# Designing a nanobody against a phosphopantetheine-binding protein

The target is a phosphopantetheine-binding protein from Nocardia terpenica, or possibly one domain of it.

Target sequence: MTAEPSPRQEPSAPSRSELLAMVADQLGRAPSELDPEANLLTEGLESLQMLRLVTRWRRSGLNVSFSVLAREQSVVAWERHLRAVAEESAS

Starting nanobody: QVQLVESGGGLVQAGGSLRLSCAASGSISSIEPVGWYRQAPGKQRELVAAITDGGIPVYADSVKGRFTISRDNAKNTVYLQMNSLKPGDTAVYYCNLQRLSRGVSEEYWGQGTQVTVSS

Computed backbone of the complex, before any changes:
Amino acid sequence: MTAEPSPRQEPSAPSRSELLAMVADQLGRAPSELDPEANLLTEGLESLQMLRLVTRWRRSGLNVSFSVLAREQSVVAWERHLRAVAEESAS
Amino acid sequence: QVQLVESGGGLVQAGGSLRLSCAASGSISSIEPVGWYRQAPGKQRELVAAITDGGIPVYADSVKGRFTISRDNAKNTVYLQMNSLKPGDTAVYYCNLQRLSRGVSEEYWGQGTQVTVSS
């Protein structure tokens, strides 16, 4: 299997509603059931599910840090990090 | 470019152990995540284990307590120790690296190593 580098991308961070949908999907819930300020660890989000999201975002060109997301596990906190990462990539 | 070569697969009886190795042609010390996927015939490739930034391992529920991922940055090698193997672990195992540099996502896969667990 040969490695294929992705072309440089202009990534944008998911909106809050998109992020809620992605996380809720991992949890098997509807987005309306998930409080954006809730602690995702307490909501049952597992590290593998979190890594799946990180992997997806990194493939889209967002330089996401798993350890940063792990320290502050809420949709609101993740939105901040993803937005900052997207702004850094765009400069 | 990074080239990945997996080894250590084979045929083993249920309850046995195997250790997979993934040797990289370049440094992996700044690459996260590094990990292992597997694909059984007719199934989608699934993440088995990975080492995240900060060196924290993550495992699929189906392998927790049985598999251990590690890496040796001096040897540019990632390992998967597989204990208490079950027939359901039968699959081709692939090493995977992601590198993100200046907004460019680079992803590398090995050619795979077959693991067959007989009952």

The site is a largely helical patch of the target between Glu46 and Ser67, mixing hydrophobic, polar and charged side chains. All structures and binding effects here are computed, not measured.

Each trial makes mutations in the current lead, initially the starting nanobody. Its binding loops are CDR1, CDR2 and CDR3, and numbering is sequential rather than by an antibody scheme.

## Polar contacts of CDR2 and CDR3

Q: Compare the current lead with a variant carrying asparagine in place of Asp53 and arginine in place of Glu107. Which binds more tightly?

A: The lead, by a wide predicted margin. Its Asp53 hydrogen-bonds to the target's Ser65, Ser67 and Phe66 backbone, while Glu107 forms a salt bridge with the target's Arg59. The variant has no reliable pose, and either mutation could be responsible.

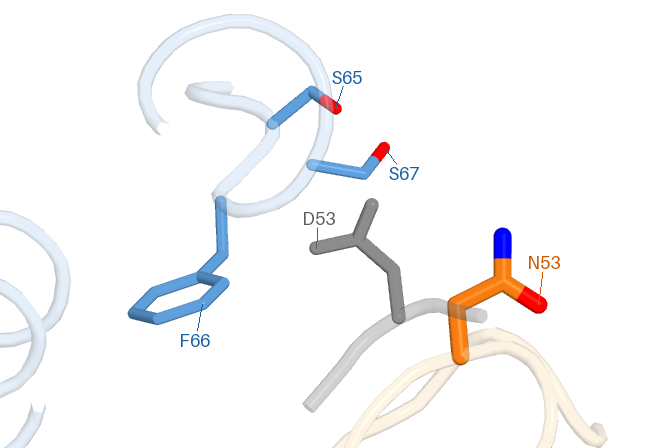
Asparagine (orange) in place of Asp53 (gray), overlaid on the earlier pose beside target Ser65, Phe66 and Ser67 (blue). The close-ups each come from a single predicted structure, whose polar contacts are dashed; only those that persist from model to model count as bonds in the text.

Q: Does leucine in place of Glu107 cost us any binding?

A: Yes, a large loss is predicted. The model cannot place this variant with confidence, probably because uncharged leucine gives up CDR3's salt bridge to the target's Arg59.

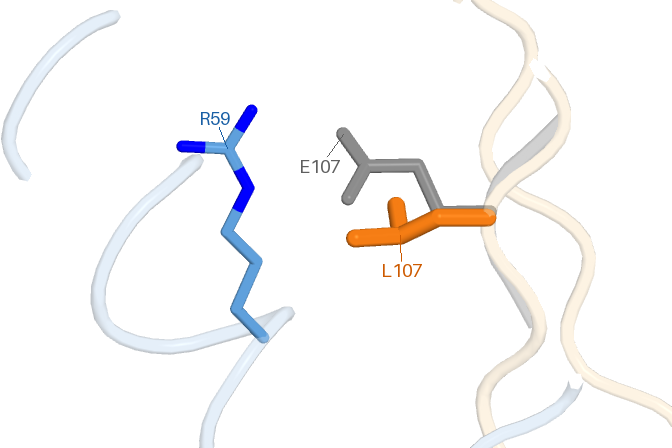
Leucine in place of Glu107, overlaid on the earlier pose beside target Arg59.

Q: With glutamate in place of Gln98, is the nanobody a stronger binder or a weaker one?

A: A weaker one, by prediction. Gln98, in CDR3, only grazes the target's Thr55, Arg58 and Arg59. An acid might seem suited to those arginines, but no dependable pose emerges. Perhaps it is too sheltered from water without reaching either.

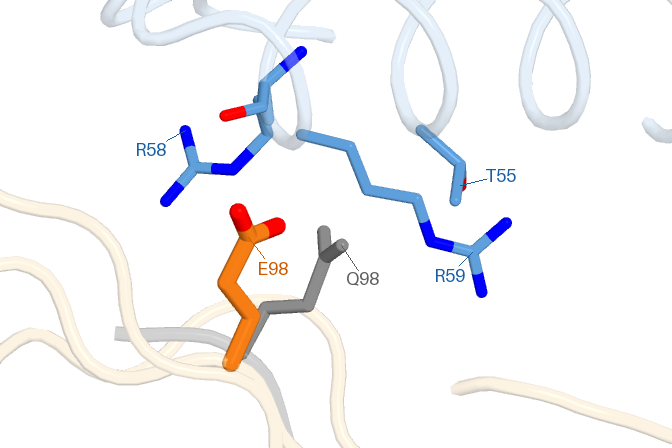
Glutamate in place of Gln98, overlaid on the earlier pose beside target Thr55, Arg58 and Arg59.

Q: Should we expect lysine in place of Glu107 to boost binding?

A: No, expect a decline. Lysine cannot form a salt bridge with the target's Arg59, and its pose is uncertain. Despite its like charge it fares less badly than leucine, a difference the contacts leave unexplained.

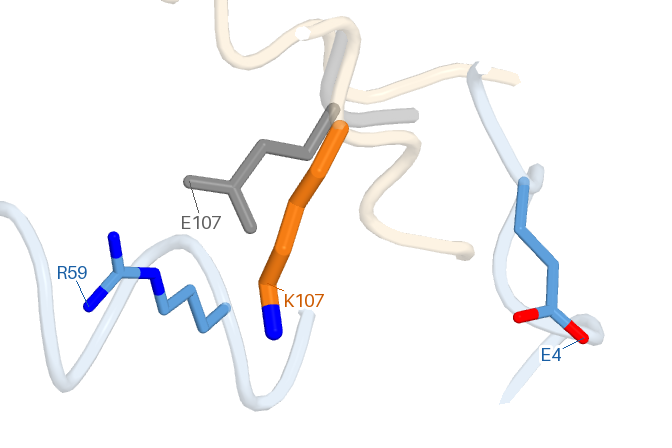
Lysine in place of Glu107, overlaid on the earlier pose with target Glu4 and Arg59.

## Across the three loops

Q: Which binds more tightly, the current lead or a variant with tryptophan in place of Ala50?

A: The lead is predicted to. Its Ala50, in CDR2, just brushes the target's Leu51. Tryptophan yields no convincing pose, suggesting too little room for its rings.

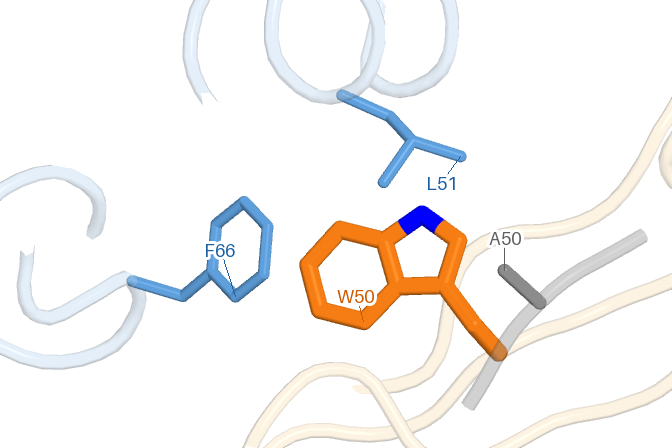
Tryptophan in place of Ala50, with target Leu51 and Phe66.

Q: Do we lose anything with aspartate in place of Glu32?

A: Yes, predicted binding falls and the pose becomes uncertain. Glu32, in CDR1, hydrogen-bonds to the target's Arg58 through its backbone. Aspartate keeps both backbone and charge, so that contact offers no clear explanation.

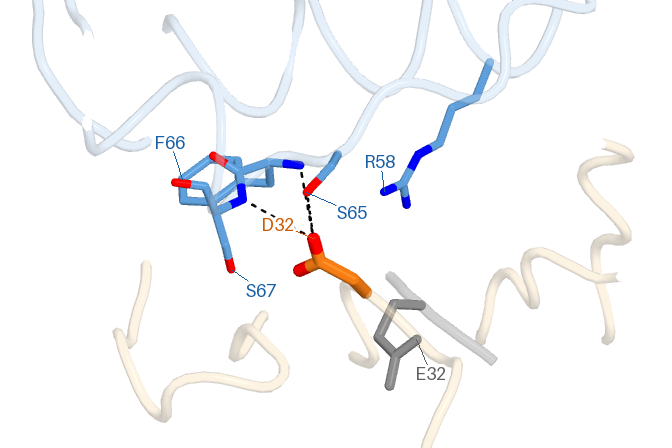
Aspartate in place of Glu32, with target Arg58, Ser65, Phe66 and Ser67.

Q: Does isoleucine in place of Glu107 make a stronger binder or a weaker one?

A: A much weaker one in the model, with no settled pose. Every replacement tried here removes the salt bridge to the target's Arg59, which points to the carboxylate as the important feature.

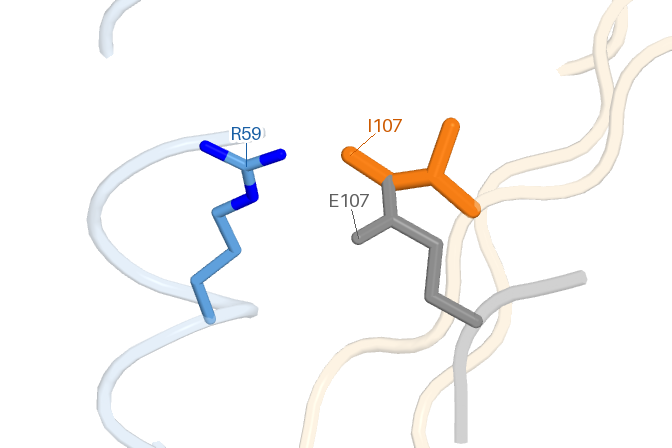
Isoleucine in place of Glu107, with target Arg59.

Q: Is a boost likely from tyrosine in place of Pro33 together with glycine in place of Leu100?

A: No, expect a steep decline. In the lead, Pro33 of CDR1 rests against the target's Arg58, and Leu100 of CDR3 against its Gly61 and Asn63. The variant's placement is unreliable. Added bulk or lost packing could each be the cause.

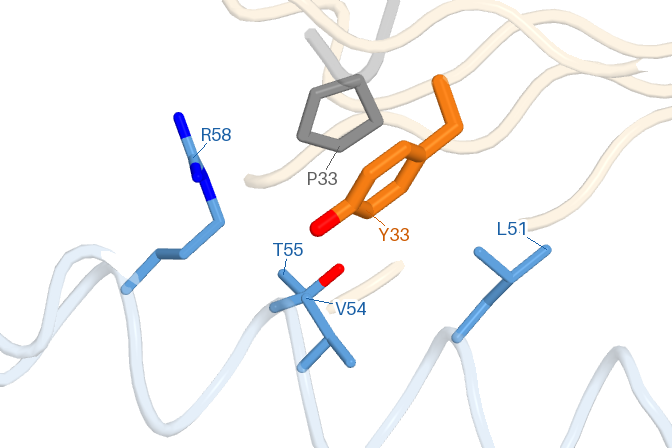
Tyrosine in place of Pro33, with target Leu51, Val54, Thr55 and Arg58.

Q: Put glycine in place of Asp53. Which binds more tightly, variant or current lead?

A: The lead, by far, in the prediction. Glycine has no side chain to hydrogen-bond with the target's Ser65 to Ser67 stretch, and no trustworthy pose results. Asp53 appears to anchor this arrangement.

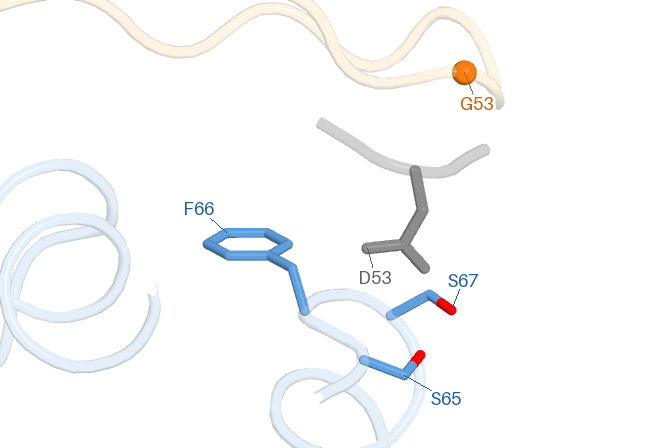
Glycine in place of Asp53, overlaid on the earlier pose beside target Ser65, Phe66 and Ser67.

Q: Is there a cost to glutamate in place of Leu100 plus valine in place of Ser105?

A: Yes, a heavy predicted one, and the pose is unresolved. Leu100's packing surface gives way to a charge. Branched valine displaces a serine that lies against the target's Arg59 and hydrogen-bonds to its Arg58 backbone. We cannot separate the two effects.

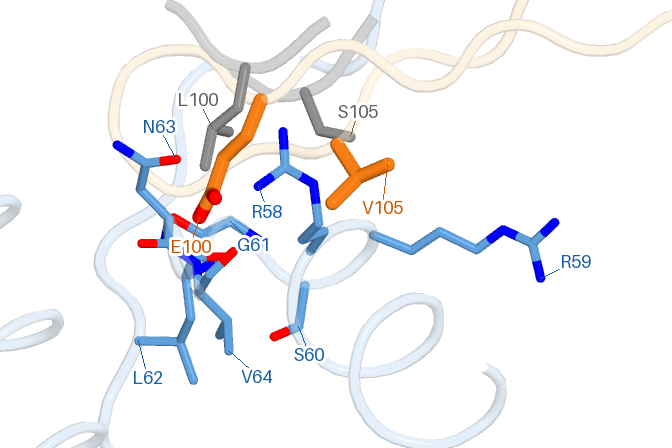
Glutamate in place of Leu100 and valine in place of Ser105, overlaid on the earlier pose beside target Arg58 through Val64.

## Around the target's Arg58

Q: Is a variant with arginine in place of Glu106 a stronger binder or a weaker one?

A: A stronger one, as modelled, and it becomes the current lead. Neither side chain touches the target consistently, but the binder's Leu100 now packs against the target's Arg58. The benefit may be indirect, through CDR3's shape or charge.

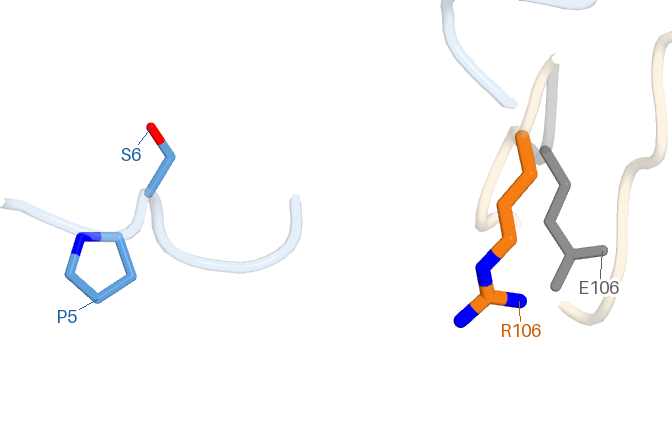
Arginine in place of Glu106, with target Pro5 and Ser6.

Q: Should we expect a boost from glutamate in place of Pro33?

A: Yes, a boost is predicted, and we carry it forward. Where proline only leans on the target's Arg58, glutamate forms a salt bridge, a likely source of the gain. The pose shifts: the binder's Asp53 also pairs with Arg58, Ser105 packs against it, and the Ser101 backbone hydrogen-bonds to the target's Asn63. In exchange, the binder's Ile56 and Val58 leave the target's Phe66, and Ile56 also leaves Ser67.

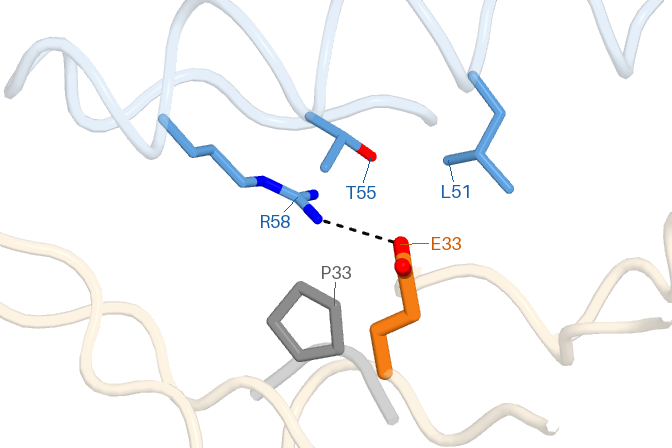
Glutamate in place of Pro33, with target Leu51, Thr55 and Arg58.

Q: Compare the current lead with a variant carrying proline in place of Glu33 and glycine in place of Arg106. Which binds more tightly?

A: The lead, by a large computed margin. The salt bridge to the target's Arg58 reverts to simple packing, and the binder's Ser101 loses its hydrogen bond to Asn63. Position 106 still has no steady contact, though glycine might loosen the loop.

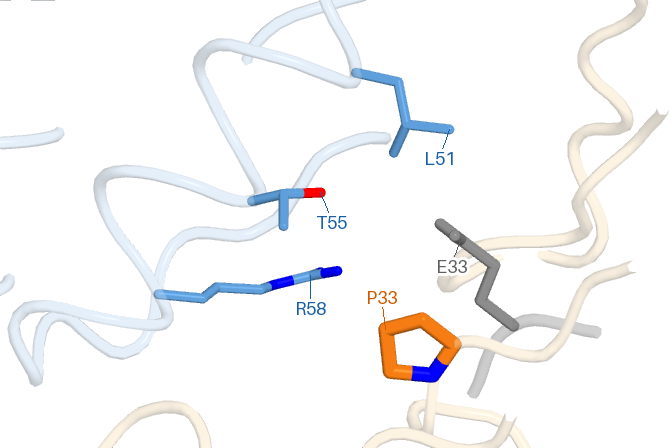
Proline in place of Glu33, with target Leu51, Thr55 and Arg58.

Q: Does phenylalanine in place of Gln98 cost us binding?

A: No, it gains predicted binding and becomes the current lead. The ring packs against the target's Thr55 and Arg58, which glutamine hardly reaches. Given glutamate's earlier result, this spot seems to prefer a broad nonpolar surface to a charge. The binder's Tyr37 also gains a hydrogen bond to the target's Arg59, while Ser105 trades Arg58 for Asn63.

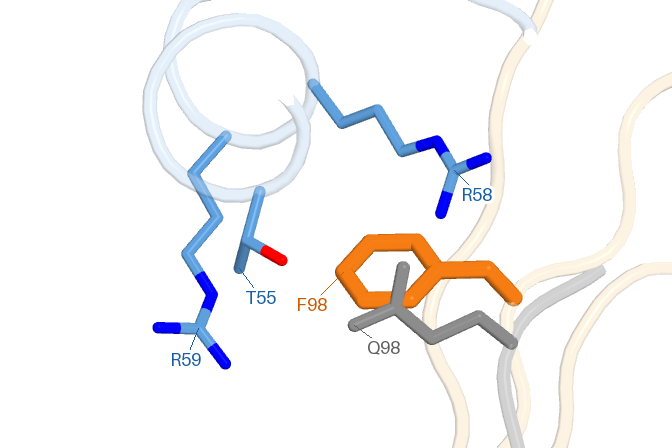
Phenylalanine in place of Gln98, with target Thr55, Arg58 and Arg59.

Q: Does proline in place of Glu33, on its own, give a stronger binder or a weaker one?

A: A weaker one, the model says. The salt bridge to the target's Arg58 goes, along with Leu100's packing there and Ser101's hydrogen bond to Asn63. New packing, of the binder's Phe98 on Arg59 and Leu100 on Asn63, apparently cannot compensate. This isolates the value of Glu33.

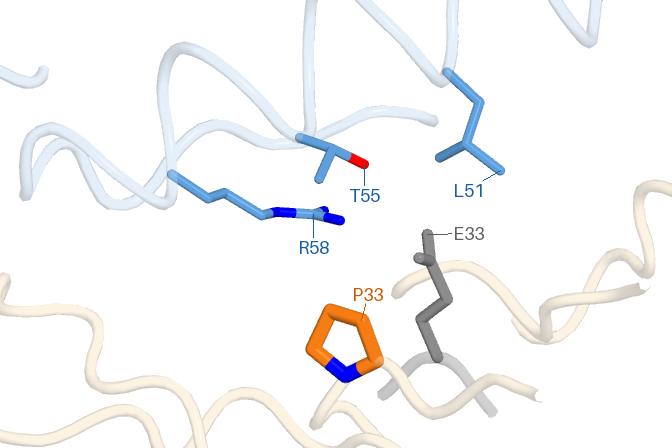
Proline in place of Glu33, with target Leu51, Thr55 and Arg58.

## The hydrophobic patch and the Asn63 loop

Q: Should we expect methionine in place of Val58, with alanine in place of Ser105, to boost binding?

A: Yes, a boost is predicted, and both are kept. In CDR2, the longer methionine retains valine's contacts with the target's Ser47, Leu48 and Leu51 and also reaches Phe66. Ala105 keeps serine's packing on the target's Asn63, adds a backbone hydrogen bond to it, and touches Arg58. The pose shifts, with the binder's Glu32 taking over from Asp53 in pairing with Arg58 and hydrogen-bonding to Ser65. Neither mutation can be credited alone.

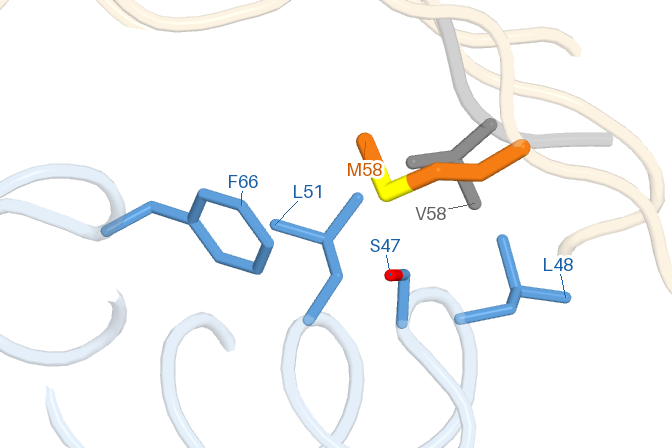
Methionine in place of Val58, with target Ser47, Leu48, Leu51 and Phe66.

## What this target wants

The best design carries Glu33, Met58, Phe98, Ala105 and Arg106. It is predicted to bind far better than the start, with a confidently modelled interface.

Final sequence: QVQLVESGGGLVQAGGSLRLSCAASGSISSIEEVGWYRQAPGKQRELVAAITDGGIPMYADSVKGRFTISRDNAKNTVYLQMNSLKPGDTAVYYCNLFRLSRGVAREYWGQGTQVTVSS

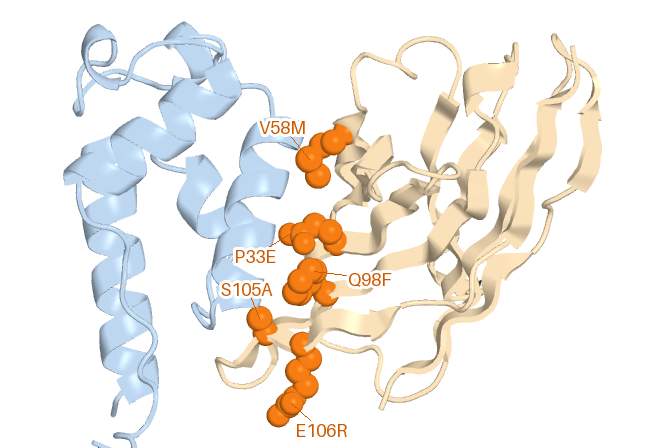
The final complex, with the target pale blue, the binder pale orange and the side chains that differ from the start as orange spheres.

The predictions favor well-placed acids facing the target's arginines: Glu32 and Glu33 for Arg58, and Glu107 for Arg59. They favor an aromatic ring at binder position 98, against the target's Thr55 and Arg58, and arginine at 106 for reasons that remain unclear.

In the favored design, the binder's Leu47 and Met58 cover the hydrophobic patch formed by the target's Leu48, Leu51 and Phe66, while Leu100 and the small Ala105 meet the Asn63 loop. Asp53 matters in the starting pose, but its role recedes once Glu32 takes over.

The predictions argue against hydrophobic or basic side chains at binder position 107, tryptophan at 50, glycine at 53, aspartate at 32, a return to proline at 33, and glutamate at 98, even with arginines nearby.